The target is an anaerobic regulatory protein from Mucilaginibacter.

Target sequence: MKTLELAIAKHPFFDDLPEEDIRSIAGQANIVNFKEGDVLFKEGDDADKFYLIIKGKVALETYTPGRGVINIQTVEDGEMLGWSWLVAPYKYRFAAKVITKTEMIVINGTQLRADCEKKPVLGYEMMKRMVRAIALRLEQTRLMLMDIYGKRYKKIDHGGYYL

Starting minibinder sequence: DDELFEKVIEVLESLIKQHEEAVKKGDIKKAKLIGIFIIMLYQAYQSQDPEYIKEILKLVEKYKSKDDEEVEKLLEKFMKR

Predicted complex (target, then binder):
């Protein structure tokens, strides 16, 4: 098994993916190193790449009037970003900025989407893994909100409750 | 807005459960359709844009009232945007 195929097979996102699908994905992928401060994509760019972090840290950011640039999510080792290749209108919804030196598997998202359309089982397997990743992140968000609410409740007043 | 964001989390959790049931039943088509809505709604949630969140919630509610063929047509229309 080639070095790139091994890296894909080891990444948690592709856990238990059949070897034939790993080889197909490897044909559309590269291992790339990025430096701190590199911008991977900006809001509105065509979503033509899917990124999986082997080691490092990337911030997903958006600009909001009145608050400026905010960090939506920090993605780290074993996580992925650039979800928008799978879902119309196939444009990134956020900017992505490399926080620390980061090694990634970078996959051609346009070709991967086409492959998922041609191979429904592959599309299904990718979708299951995306849903799993969202479910895990959502659970972390819920625990964070419970912690934040507790702090705010104690510090703000005796009669009110809000985020 | 807090109420809207709490609503989104509730809908996402419901969709994830429905996705898990479709997977258990081997209903590949339904699982993929539900998955698309989960991804769209989660991205809307992350945007913190209430109008975009409301737009996607309306689309998800239309899904509940339609059969799979109608849902595919709804997604095709949305995908052209």
């Amino acid at each position: 098994m080639k070095t790139l195929e091994l890296a894909i097979a080891k990444h948690p996102f592709f856990d238990d993916l059949p070897e034939e699908d790993i080889r197909s994905i490897a044909g559309q992928a590269n291992i790339v190193n990025f430096k701190e401060g590199d911008v991977l994509f900006k809001e509105g760019d065509d979503a033509d790449k899917f990124y999986l972090i082997i080691k490092g840290k990337v911030a997903l950011e958006t600009y909001t009037p009145g608050r400026g640039v905010i960090n939506i999510q920090t993605v780290e080792d074993g996580e992925m970003l650039g979800w928008s290749w799978l879902v119309a209108p196939y444009k990134y919804r956020f900017a992505a900025k490399v926080i620390t030196k980061t090694e990634m598997i970078v996959i051609n998202g346009t070709q991967l989407r086409a492959d998922c359309e041609k191979k429904p089982v592959l599309g299904y397997e990718m979708m299951k893994r995306m849903v799993r990743a969202i479910a895990l992140r959502l659970e972390q968000t819920r625990l964070m909100l419970m912690d934040i609410y507790g702090k705010r409740y104690k510090k703000i007043d005796h009669g009110g409750y809000y985020l | 807005d807090d109420e809207l964001f709490e609503k989104v989390i509730e809908v996402l959790e419901s969709l994830i459960k429905q996705h898990e049931e479709a997977v258990k039943k081997g209903d590949i088509k339904k699982a993929k359709l539900i998955g698309i809505f989960i991804i769209m709604l989660y991205q809307a949630y992350q945007s913190q844009d209430p109008e975009y969140i409301k737009e996607i919630l309306k689309l998800v509610e239309k899904y509940k009232s339609k059969d799979d063929e109608e849902v595919e047509k709804l997604l095709e229309k949305f995908m052209k945007r």

All structures and binding changes here are computed by a structure prediction model, not measured.

What happens with I28->K/Q46->L in the binder's second helix? I28 rests against target Y124, while Q46 touches target I72 and F94 and hydrogen bonds to Q73.

Prediction: Computed binding goes up, and this variant becomes the parent. K28 still meets Y124. L46 gives up the hydrogen bond but adds W83, and binder Y42 now bonds to Q73. Leucine probably suits this hydrophobic patch, though the two replacements are not tested separately.

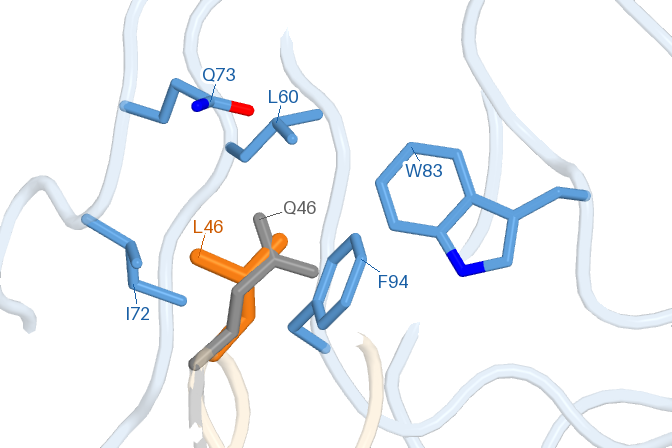
Q46->L near target I72, Q73, W83 and F94, with the old side chain gray, the new one orange and target residues blue. In every panel, a dashed line is a polar contact in that particular model; the discussion ignores those that don't recur across predictions.

How does Q43->E/S47->T fare in the same helix? Q43 hydrogen bonds to target S84 and lies against R93, which S47 only grazes.

Prediction: The variant ranks about level, so the parent stays. E43 keeps the S84 bond and forms a salt bridge with R93, and T47 also meets R93. The added contacts bring no clear benefit.

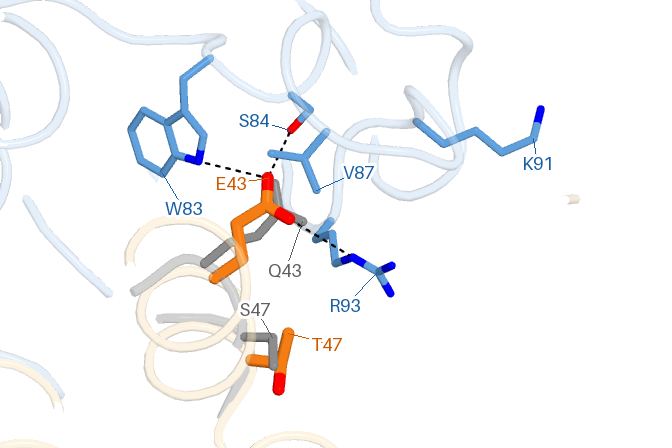
Q43->E/S47->T beside target W83, S84 and R93.

What about E6->D/I39->V/R81->N? In the first helix, E6 hydrogen bonds to target Y149. I39 sits among target W83, L86, V87, M127 and M130, and the terminal R81 brushes target P89.

Prediction: Computed binding hardly moves, and the parent is kept. D6 has no steady contact, V39 retains only W83 and V87, and N81 remains peripheral. The lost contacts appear dispensable here.

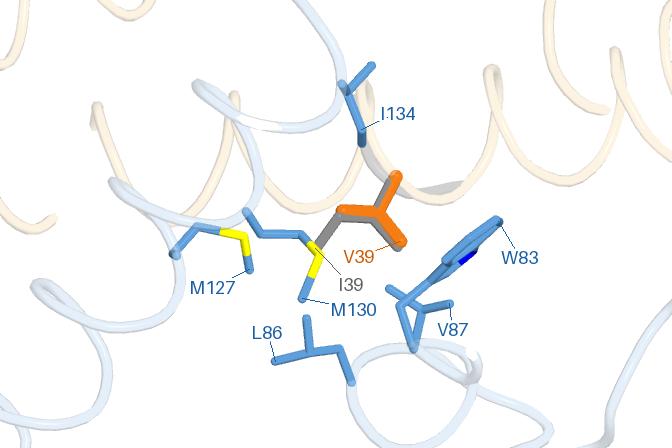
I39->V among target W83, L86, V87, M127 and M130.

Suppose two side chains are shortened, with E13->D/I38->V. E13 forms a salt bridge with target R142, and I38 lies against target V131 and I134. What follows?

Prediction: The predicted effect is neutral, leaving the parent in place. D13 keeps the salt bridge and V38 keeps both hydrophobic partners. Preserving the chemistry seems to matter more than the exact length.

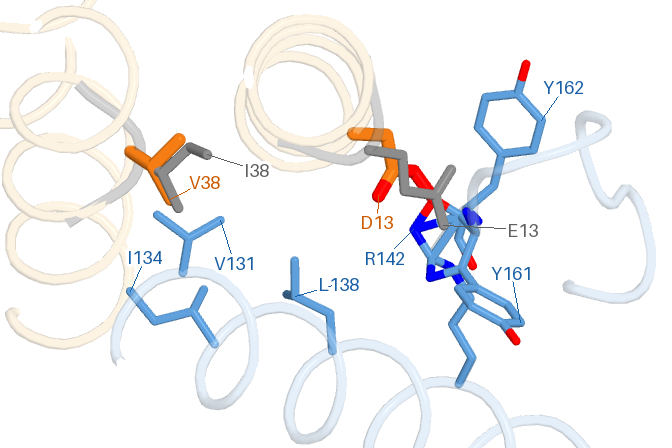
E13->D/I38->V with target V131, I134 and R142.

What does K28->Q/L46->K do? In the parent, K28 touches target Y124, and L46 nestles among target I72, W83 and F94.

Prediction: The pair is predicted to impair binding severely and is discarded. The model cannot place the binder reliably, so there are no new contacts to interpret. Burying a charged lysine in the hydrophobic patch is a plausible cause, although Q28 may contribute.

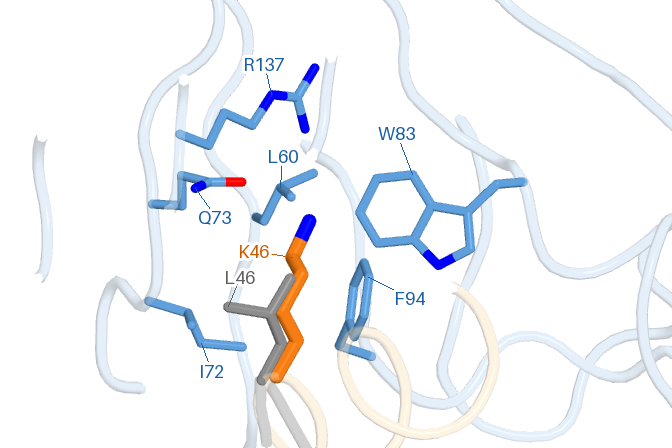
L46->K near target I72, W83 and F94, with the variant laid onto the parent's pose.

Where does K32->R/L46->M/Y52->R rank? K32 lies against target G123 and Y124, L46 occupies its hydrophobic patch, and Y52, in the third helix, leans on target R93.

Prediction: It ranks alongside the parent, which stays. R32 adds a hydrogen bond to the backbone of target C116, M46 keeps I72 and F94 but loses W83, and R52 brings a like charge close to R93. Gains and losses may cancel.

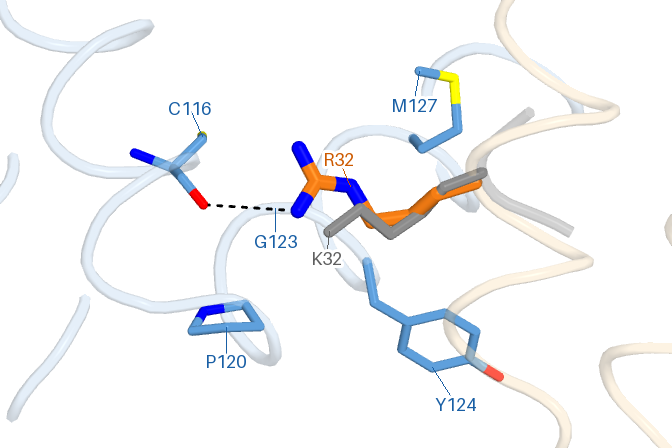
K32->R near target C116, G123 and Y124.

And K28->Y/I36->V? Both sit in the second helix, K28 against target Y124 and I36 at the fringe of target V87 and M127.

Prediction: Computed binding goes down, and neither replacement is kept. Y28 still touches Y124, and V36 now rests on V87. These contacts do not explain the decline.

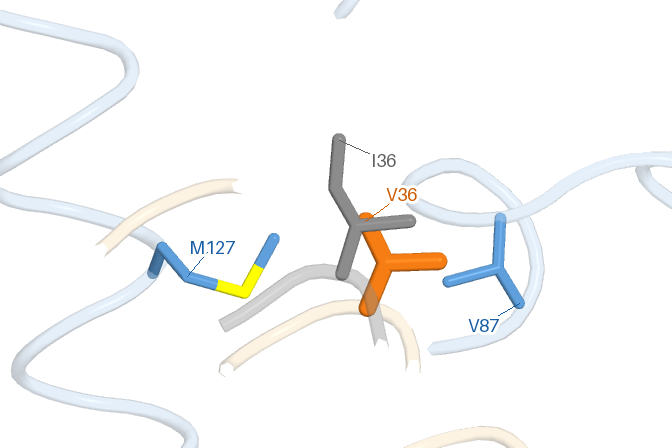
I36->V beside target V87 and M127.

What if one side chain grows and another disappears, as in V23->M/A31->G? V23, in the first helix, touches target Y124 and K128. A31, in the second, also touches Y124.

Prediction: This variant is computed to be unfavorable and is dropped. M23 keeps both partners, but G31 loses Y124, as does binder K32, and binder H19 loses K128. Glycine may loosen the helix, or the bulkier methionine may displace its neighbors.

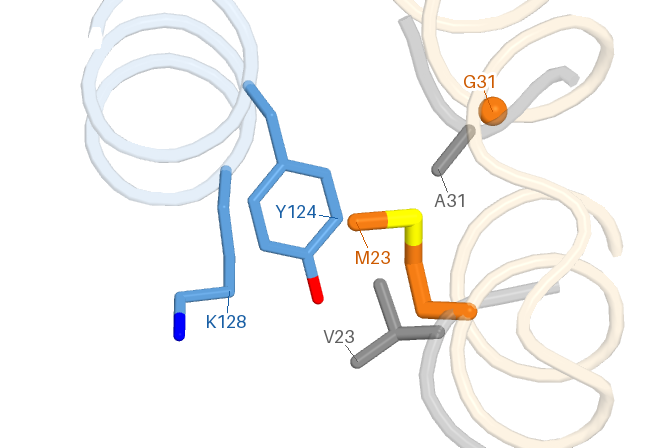
V23->M/A31->G with target Y124 and K128.

How does the first helix take E13->V/H19->I? E13 pairs with the charge of target R142, and H19 lies against target K128 and V131.

Prediction: The variant ranks lower, so the parent stands. V13 touches R142 but cannot form a salt bridge, I19 keeps only V131, and binder V23 and A31 lose Y124. Either the missing charge or the looser fit could be responsible.

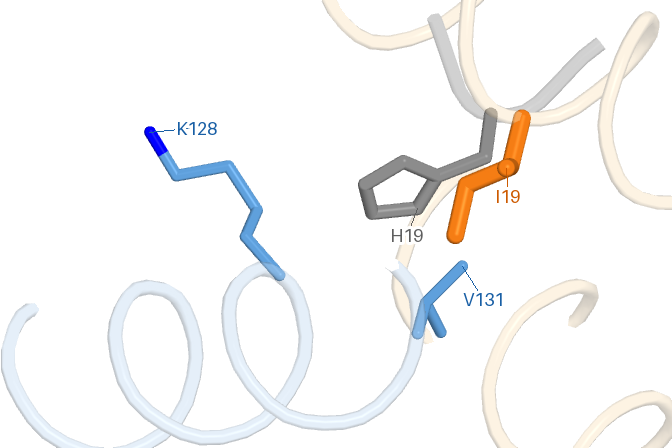
H19->I beside target K128 and V131.

What comes of K32->M/Q43->E/K64->R? K32 touches target G123 and Y124, Q43 bonds to target S84 beside R93, and K64, in the third helix, has no steady target contact.

Prediction: Together they are predicted to improve binding, and all three pass into the new parent. M32 adds target M127, E43 hydrogen bonds to both W83 and S84, and R64 stays out of contact. Binder E6 also gains a salt bridge with target R142. Methionine's extra hydrophobic contact may help, as may E43's extra bond, but the earlier variant with E43 was neutral and no replacement is isolated.

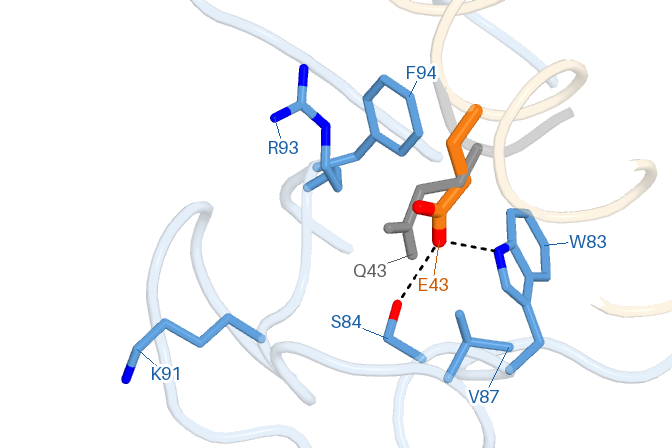
Q43->E near target W83, S84 and R93.

What is the effect of E6->Q/S47->T/E70->D? E6 now pairs with target R142, S47 skims target F94, and E70, in the fourth helix, has no steady partner on the target.

Prediction: Computed binding is essentially unchanged, and the parent remains. None of the new residues holds a target contact. The E6 salt bridge seems optional, perhaps because binder E13 still pairs with R142.

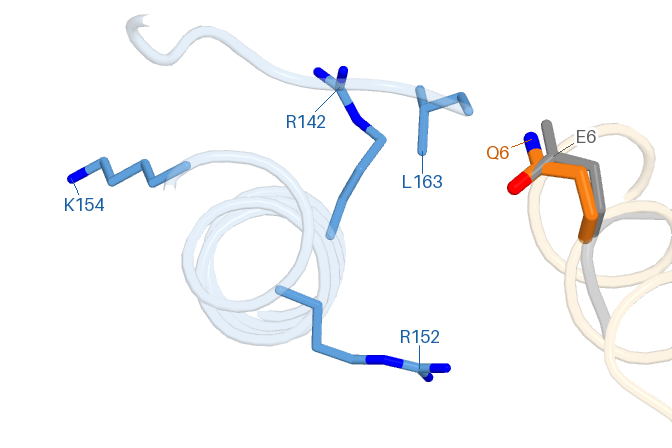
E6->Q near target R142, R152 and K154.

Now take E6->P/L12->E/K80->E. E6 pairs with target R142, L12 rests on target L138, and K80, in the tail, just reaches target Y90. Which way does it go?

Prediction: The predicted effect is negative, and the variant is set aside. P6 has no steady contact, while E80 forms a backbone hydrogen bond to Y90. E12 still touches L138 and bridges to R142, but binder E13 loses its own bridge. A charge against L138 or a proline within the helix could account for the cost.

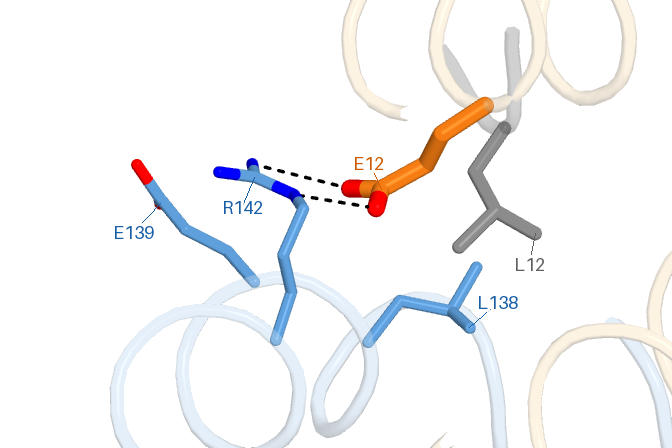
L12->E with target L138 and R142, with the parent laid onto the variant's pose.

What about A31->K/I38->A/E43->R, all in the second helix? A31 touches target Y124, I38 covers target V131 and I134, and E43 bonds to target W83 and S84 next to R93.

Prediction: The variant ranks far lower and is not kept. K31 still meets Y124, but A38 scarcely reaches I134, and R43 loses the hydrogen bonds. Stripping hydrophobic cover while placing a positive charge near target K91 and R93 probably explains much of the drop.

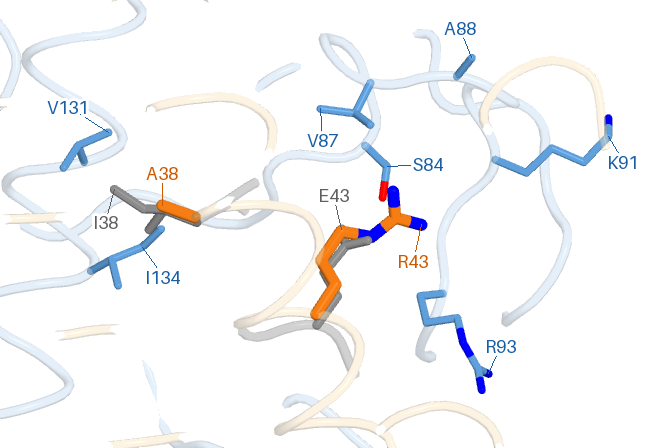
I38->A/E43->R with target S84, K91, R93, V131 and I134.

How does E6->Q/G35->A compare? E6 has its salt bridge with target R142, and G35, in the second helix, is only marginally in touch with target M127 and V131.

Prediction: The two designs rank about the same, so the parent stays. Q6 again lacks a steady contact. A35 settles against M127, while binder I39 loses M127 and binder E43 loses W83. There appears to be room for a methyl group, but no net reward.

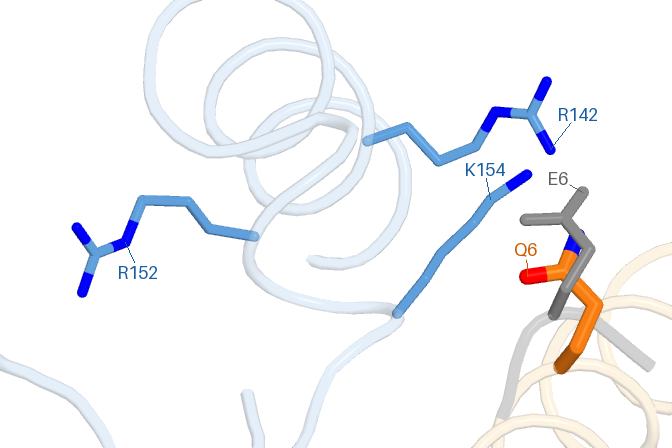
E6->Q beside target R142, R152 and K154.

What follows from E13->D/L46->P/R81->E? E13 pairs with target R142, L46 lies against target W83 and F94, and R81 grazes target A88 and Y90.

Prediction: Computed binding goes down, and the parent is retained. D13 keeps the salt bridge and E81 stays marginal, but P46 touches I72 in place of the two aromatic rings. Since D13 was tolerated earlier, proline is the likelier cause, as it can also distort the helix.

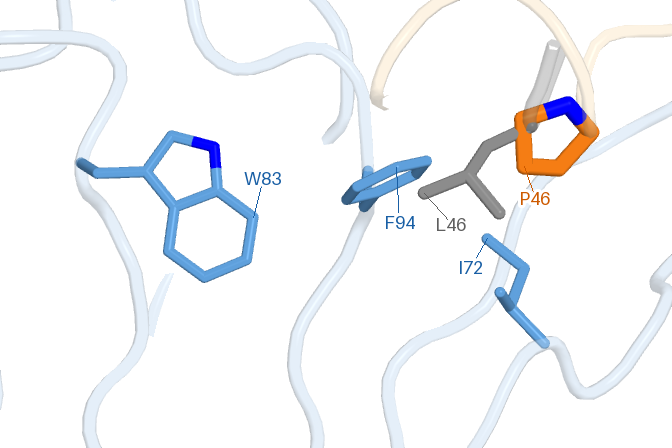
L46->P near target I72, W83 and F94.

And what of E6->H/I9->A/F78->L? E6 pairs with target R142, I9 lies against target L138 and R142, and F78, in the fourth helix, brushes target A88.

Prediction: The combination is computed to be unfavorable and is not carried forward. H6 only grazes target M146, A9 loses L138, and L78 stays peripheral. The small alanine may leave a gap, but neutral variants also lost the contact between binder I9 and L138, so the cause is uncertain.

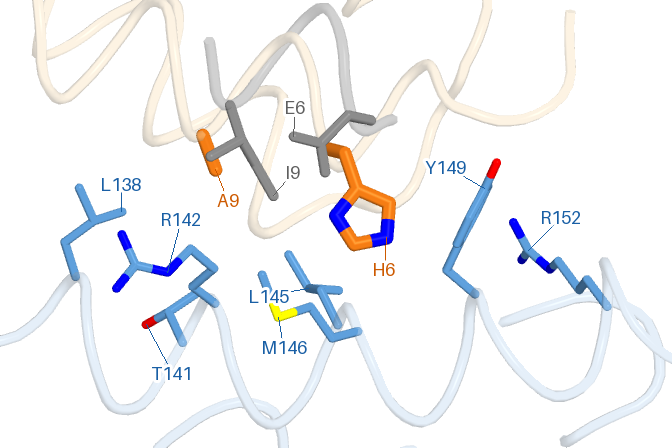
E6->H/I9->A with target L138, R142 and M146.

The best design overall carries I28->K/K32->M/Q43->E/Q46->L/K64->R. It ranks higher than the starting binder, and its interface is predicted with confidence.

Final sequence: DDELFEKVIEVLESLIKQHEEAVKKGDKKKAMLIGIFIIMLYEAYLSQDPEYIKEILKLVEKYRSKDDEEVEKLLEKFMKR

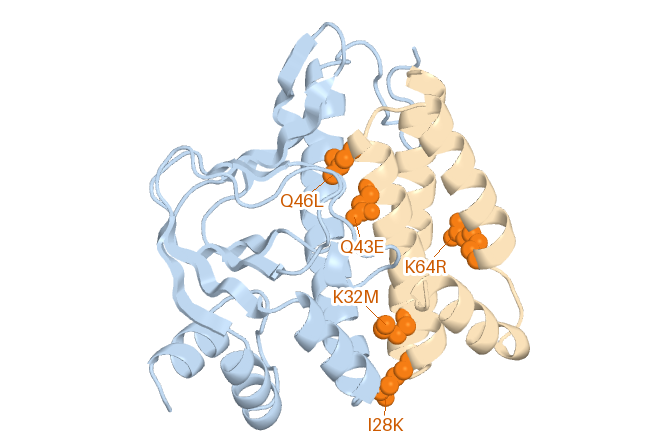
The final complex, with the target pale blue, the binder pale orange and the side chains that differ from the start as orange spheres.

So what does this target want from a binder? The predictions favor a largely hydrophobic face on the first two helices, though every variant combines replacements and the lessons for single positions are inferences. Binder position 46 suits leucine, or methionine, at the patch formed by target I72, W83 and F94. Positions 38 and 39 suit branched hydrophobic residues against target V131, I134 and V87, and I9, L12 and I16 cover target L138 and A135. Around target Y124, M127 and K128, the favored set is binder H19, V23, K28, A31 and M32.

Among polar contacts, the predictions favor an acid at binder position 13 for target R142, and glutamate or glutamine at 43 to hydrogen bond with target S84. The salt bridge from position 6 looks dispensable. They argue against a positive charge at 43 or 46, a charge at 12, alanine at 9 or 38, and proline or glycine introduced into the interface helices.